# Shaping a nanobody against a bacterial N-acetyltransferase domain protein

The target is an N-acetyltransferase domain-containing protein from Bacilli.

Target sequence: MINFRAPLITDIDKIIAIEISGFSPDEAATQEAMIQRIRLIGDSFIVAADEENQPIGYVVGPVIQERYLYDELFETIAVNPKAGGYQSILSLVVAPEYQGKGIAGELLKELRQIAISRGRKGITLTCLAMLIPFYERNGYKVEGVSASQHAGETWYDMVLDL

Starting nanobody, numbered sequentially along the chain: QVQLQESGGGLVQPGSSLRLSCAASGFTFSKYIMHWVRQAPGKGPEWVSSINPDGGYINYATSVKGRFSISRDNPSKTLYLQMNSLRPEDSAVYYCAAQLASGGGVIEFIYDYRGQGTQVTVSS

Structure prediction before any mutation:
């Protein structure tokens, strides 16, 4: 039975292990950065946990005023507004052994419910071309090539209007 | 042209060892997390192991931990999987896959590149 819940500070070791399994050490969030996300934007941070209440996946992102992500977003973390704005996604990760079970889609559904309850205008993210079909199956629409380009790759803006 | 070519599969008896190789070309190998994924007939894909770009972080599925060992050689652009103490349930097509390390994670077996696979069959 997979449980979806807010993050706990005690989740940090498992969350970092999941982050590293999907990123290089240089690209993965540091422990300090992840603690700050739990503390400042825990209301838009959802953990999928196993029957032993151990994290196996998560989705997180700050609420922003812009429809699309921008480079400076990763430099400053501030608390989310009570209402309005766009819910961003900075990370959506599922531990490798738990993939193929629909957990990523459930994390998106949970985030959508929270975003609706807070009156957010939409949910916004950037992804590589390979993930476009996944997000489209979850109701997102591609809205063009992102202004944010890094790692020599083309990134696409994906938006779910609410 | 990106290419990932697996080799080293075969038909073996339980308890045997095999070493798989994956030769990469057409992309900057050292920027990618490399994965082994297997798929048995009639089943969905199953993640086996991952290794980050510099080899400093390695992880295994619980079903293979202690028996399989992943490694990479960045100068030769080659990924390896040493499989020891093979069991019939390890029978599958084994694919290597590449994911850009800054690319936002793996969520549903969606990789930037994947090879054609090499068959491993373990039967008495």

Every structure and outcome here is a computed prediction that no experiment has tested.

## CDR2 and CDR1

What happens with valine in place of Tyr57, in the binder's CDR2? Predicted binding is reduced. The tyrosine lies against the target's Ile20 and Ser21 and hydrogen-bonds to the backbone of Ala17. With valine, the nanobody has no reliable placement on the target. A short side chain without a hydroxyl probably cannot span that gap, and the starting sequence remains the working design.

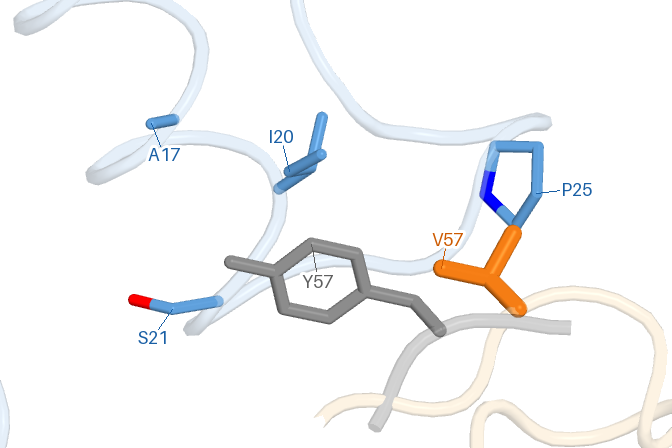
Valine (orange) in place of Tyr57 (gray), with target residues Ala17, Ile20, Ser21 and Pro25 in blue. Throughout, dashed lines are the polar contacts of just the one model drawn; the text counts only contacts that most of the models share.

How does tryptophan fare in place of Tyr32, in CDR1? It comes out behind in the prediction. Tyr32 only grazes the target's Glu153, and the variant's pose is uncertain, so the contacts do not explain the loss.

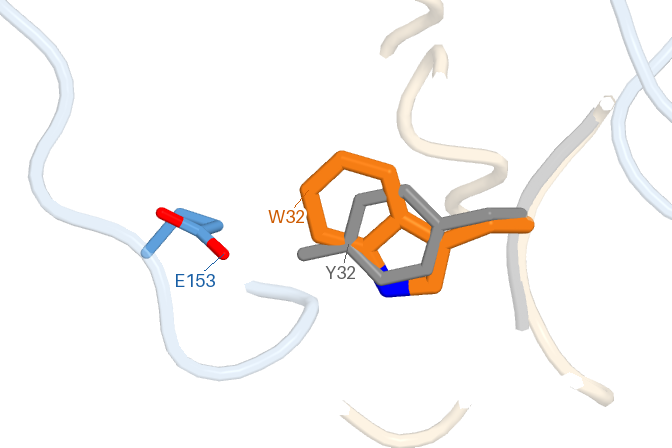
Tryptophan in place of Tyr32, laid onto the earlier pose, with target Glu153.

## The middle of CDR3

What about threonine in place of Ile107, in CDR3? The calculation disfavors it. Isoleucine sits against a hydrophobic patch formed by the target's Leu92, Leu131 and Phe134. Threonine is also branched, but smaller and polar, and presumably covers that patch less well. Its own contacts cannot be modelled with confidence.

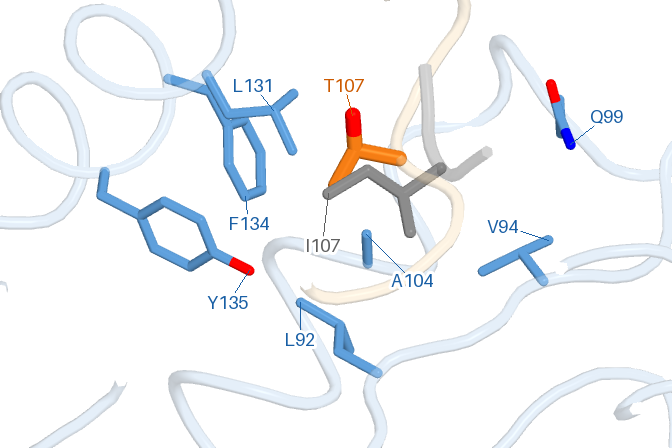
Threonine in place of Ile107, with target residues including Leu92, Leu131 and Phe134.

And next door, aspartate in place of Glu108? Predicted binding is improved, and Asp108 joins the working design. Glutamate hydrogen-bonds to the backbone of target Gly100 and rests against Phe134. Aspartate keeps the hydrogen bond and gives up the ring contact. With the same charge on a shorter arm, it may lose less freedom when it is held in place.

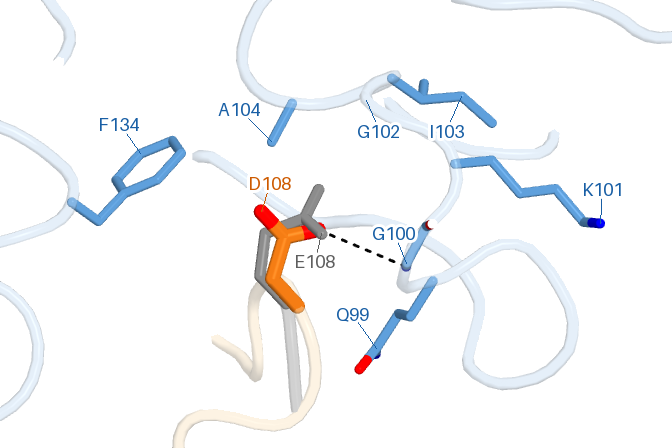
Aspartate in place of Glu108, with the target's Gln99 to Ala104 stretch and Phe134.

Does phenylalanine in place of Val106 make a difference? Predicted binding is essentially unchanged, so valine stays. Both residues touch the target's Gln99 and hydrogen-bond to it through their backbone. The ring also reaches target Pro96, while binder Ala101 loses contact with target Ser24. The gain and the loss may simply cancel.

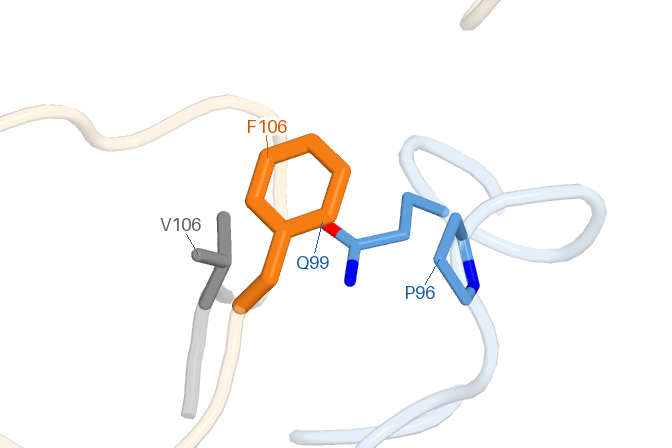
Phenylalanine in place of Val106, with target Pro96 and Gln99.

What does leucine do in place of Asp108? It is expected to reduce affinity sharply. Leucine's side chain cannot make aspartate's hydrogen bond to the backbone of target Gly100, and no trustworthy pose emerges. Since glutamate makes that bond too, this site seems to call for a polar partner such as a carboxylate.

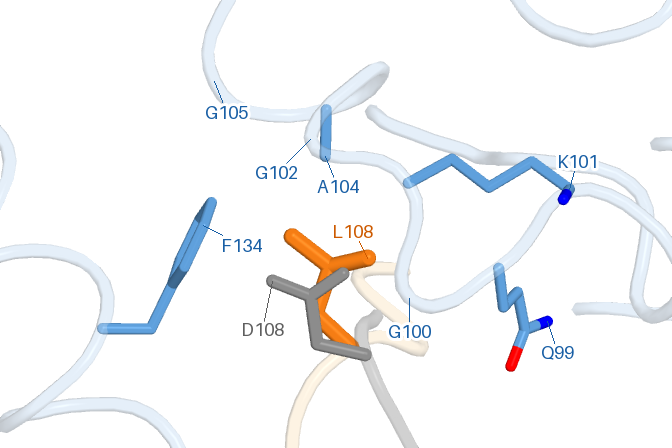
Leucine in place of Asp108, with target residues including Gly100, Lys101 and Gly102.

## Along CDR3 to its two ends

Suppose one round puts aspartate in place of the binder's Gln99 and lysine in place of Tyr113: what follows? The pair comes out far behind in the prediction. Binder Gln99 only brushes target Ser21 and Gly22, Tyr113 only brushes target Glu153, and the variant cannot be placed reliably. Such faint contacts hardly explain so large a loss. New charges at the base of the loop might disturb its shape, but neither replacement can be blamed separately.

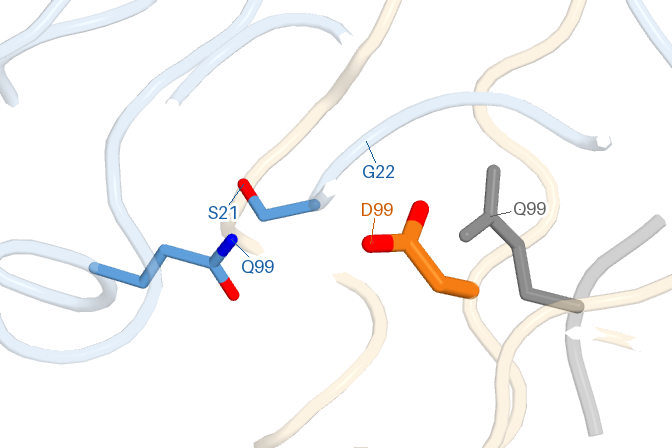
Aspartate in place of binder Gln99, with the target's Ser21, Gly22 and Gln99.

How is aspartate received in place of Ile107? Predicted binding is reduced. The residue leaves the hydrophobic patch and hydrogen-bonds to the target backbone at Gly102, Ile103 and Ala104, and the pose shifts. Among other changes, binder Lys31 gains a salt bridge with target Glu153, while binder Thr62 loses its hydrogen bonds to target Glu97. Taken with the threonine result, this suggests that position 107 is valued for nonpolar packing, which the new polar contacts do not repay.

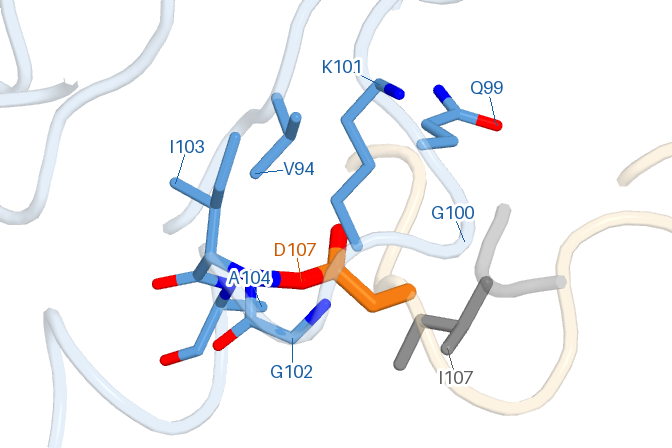
Aspartate in place of Ile107, with the old binder laid onto the new pose and target residues including Gly102, Ile103 and Ala104.

What comes of glutamate in place of Asp108, together with asparagine in place of Asp112? The calculation disfavors the combination. In the working design, Asp108 bonds to the backbone of target Gly100 and Asp112 lightly touches target Leu128 and Met130; the variant's contacts are too uncertain to read. Glutamate has already trailed aspartate at 108, so that reversal probably contributes, while the effect of Asn112 remains unknown.

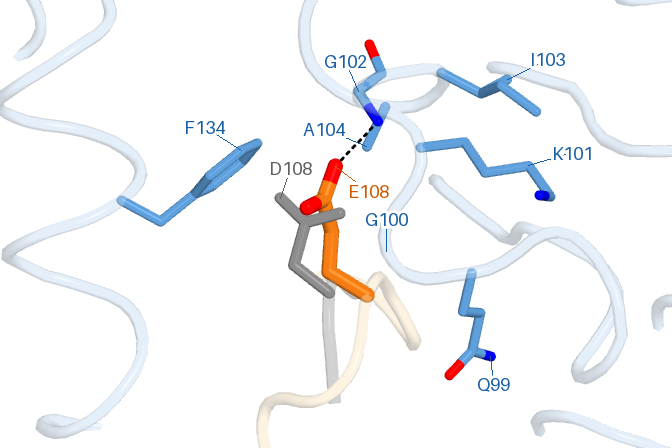
Glutamate in place of Asp108, with target residues including Gly100 and Phe134.

## CDR2 and the glycine run of CDR3

Back in CDR2, what of methionine in place of Tyr57? Predicted binding is greatly reduced. In the working design the tyrosine rests on target Ile20, whereas the methionine variant finds no dependable pose. Methionine is long and hydrophobic, but its flexible chain may be a poor substitute for a flat, rigid ring.

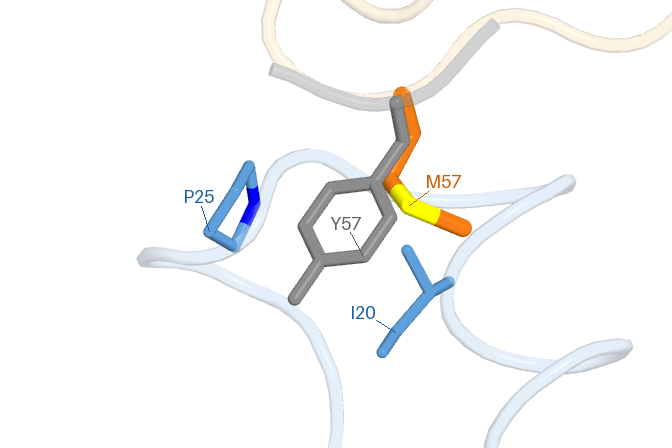
Methionine in place of Tyr57, with target Ile20 and Pro25.

What happens with valine in place of Pro53, in CDR2, and glutamine in place of Gly105, in CDR3? The pair comes out ahead in the prediction, and both are carried forward. Val53 touches target Ser24, as proline does. Where Gly105 only skims target Gly22 and Val93, Gln105 lies against Leu131 and Tyr135 and hydrogen-bonds to the backbone of Thr126.

The main chains also pair up, binder Gly104 with target Leu92 and binder Val106 with target Val94, much as neighboring strands do. The new contacts cluster around position 105, although this round cannot divide the credit between the replacements.

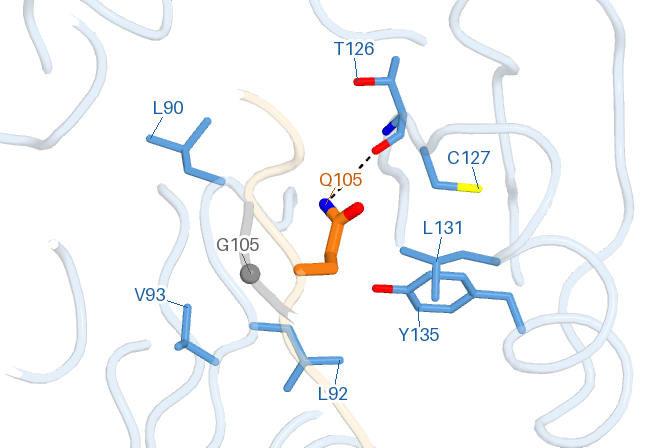
Glutamine in place of Gly105, with target residues including Thr126, Leu131 and Tyr135.

How does arginine do in place of Tyr57? It is strongly disfavored by the calculation. Arginine still touches target Ile20 and Ser21, but lacks the hydrogen bond to Ala17 that tyrosine makes in this working design. Binder Ala101 also loses its packing and backbone bond with target Ser24. Valine, methionine and arginine all fall short here, which points to a preference for tyrosine's ring, perhaps with its hydroxyl.

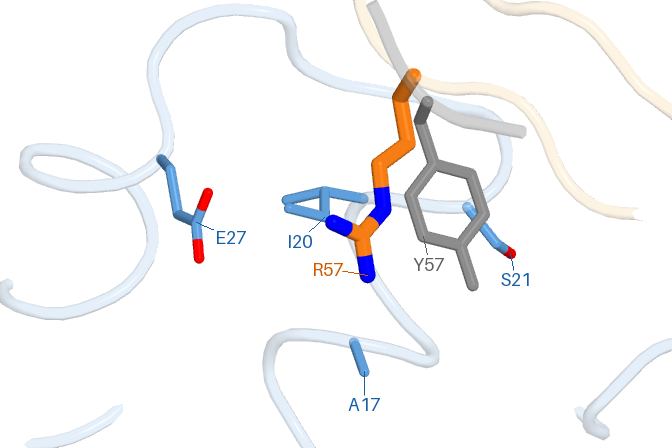
Arginine in place of Tyr57, with target Ala17, Ile20, Ser21 and Glu27.

## Around the target's Phe23 and Leu92

What about methionine in place of Ile33, in CDR1, with glutamine in place of Ala101, in CDR3? Together they are expected to reduce affinity greatly. Residue 33 moves from target Gly22 and Phe23 to Ser21 and Pro96. Gln101 keeps alanine's contacts with target Phe23 and Ser24 and adds others, including hydrogen bonds to the backbone of Ile20 and Phe23.

Elsewhere, however, binder Val53, Val106 and Ile107 lose their packing against target Ser24, Val93 and Leu92, respectively. The longer side chains may crowd their neighbors out of position, and either or both could be responsible.

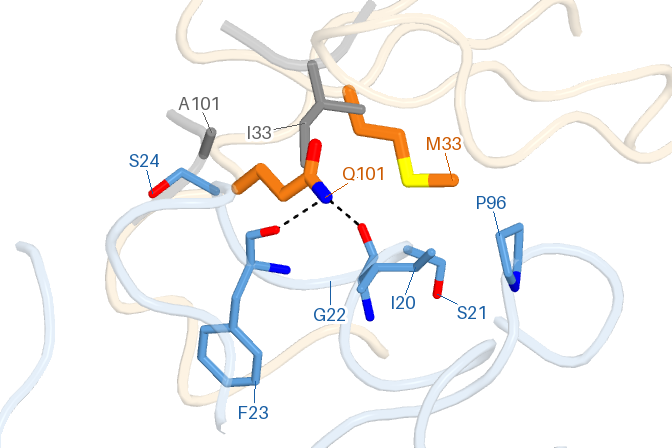
Glutamine in place of Ala101 and methionine in place of Ile33, with target Ile20 to Ser24 and Pro96.

What does phenylalanine in place of Val106 do in the present working design? Predicted binding is greatly improved, and the replacement is kept. Valine now touches target Gly22 and Val93, with backbone bonds to Leu92 and Val94. Phenylalanine preserves all of this and spreads its ring over Ser21, Phe23 and Pro96. Hydrogen bonds shift elsewhere too: binder Ser102 gains one to target Glu27, for example, while binder Thr62 loses one to target Glu97.

The same replacement is neutral before Val53 and Gln105 arrive. The backbone pairing that comes with them probably aims residue 106 at a space that a ring can fill.

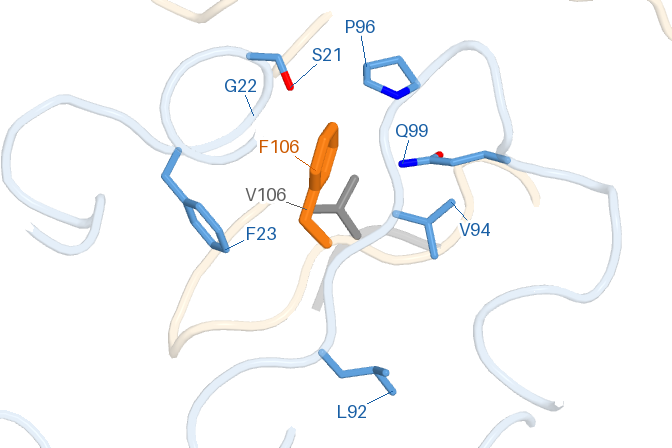
Phenylalanine in place of Val106, with target residues including Ser21, Gly22, Phe23 and Pro96.

And isoleucine in place of Ala101? It comes out behind in the prediction. Alanine nestles against target Gly22 and Phe23, whereas isoleucine meets Leu128, Glu153 and Trp155 instead. Binder Thr62 regains hydrogen bonds to target Glu97, but binder Leu100 loses target Leu128, and binder Asn52 loses its bond to target Ile20. The branched side chain appears too bulky for alanine's place.

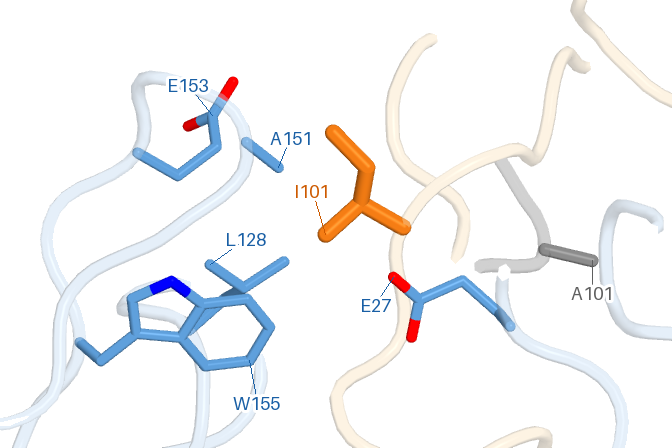
Isoleucine in place of Ala101, with the old binder laid onto the new pose and target residues including Leu128, Glu153 and Trp155.

What is the effect of leucine in place of Gln105? The calculation strongly disfavors it. Glutamine hydrogen-bonds to the target's Tyr135 and Thr126 backbone while lying against Cys127, Leu131 and Tyr135. Leucine touches Leu92 and Leu131 but can make neither bond. Although the surroundings are largely hydrophobic, glutamine's amide seems to anchor the loop by finding the polar groups among them.

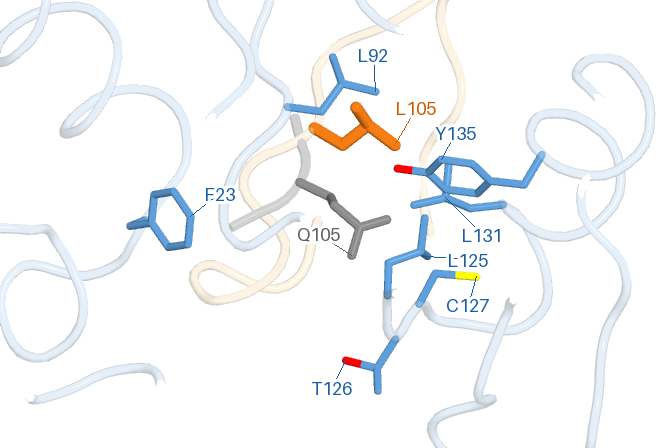
Leucine in place of Gln105, with target residues including Leu92, Thr126, Leu131 and Tyr135.

## The whole interface

The best design carries Val53, Gln105, Phe106 and Asp108, and comes out far ahead of the start in the prediction, with a confidently modelled interface.

Final sequence: QVQLQESGGGLVQPGSSLRLSCAASGFTFSKYIMHWVRQAPGKGPEWVSSINVDGGYINYATSVKGRFSISRDNPSKTLYLQMNSLRPEDSAVYYCAAQLASGGQFIDFIYDYRGQGTQVTVSS

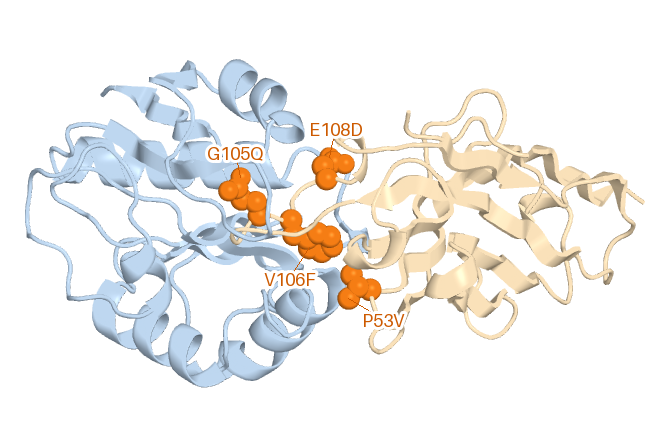
The final complex, with the target pale blue, the binder pale orange and the side chains that differ from the start as orange spheres.

What, then, does this target want? The predictions favor an interface carried by CDR3, with the backbone of binder residues 104 and 106 paired to target Leu92 and Val94. They favor glutamine at 105 to bond with target Thr126 and Tyr135 and, once the loop is seated this way, an aromatic ring at 106 against target Phe23 and Pro96. Position 107 does best with hydrophobic isoleucine on the target's Leu92, Leu131 and Phe134, and position 108 with a short acid at the backbone of target Gly100. Tyrosine at 57 and a small residue at 101 support the contact around target Ser21 to Phe23.

The predictions disfavor polar residues at 107, leucine in place of the hydrogen-bonding side chains at 105 and 108, bulk at 101 and loss of the tyrosine at 57. They also argue for care with tryptophan at 32 and with new charges at both ends of CDR3, even though those positions make little contact when they are changed.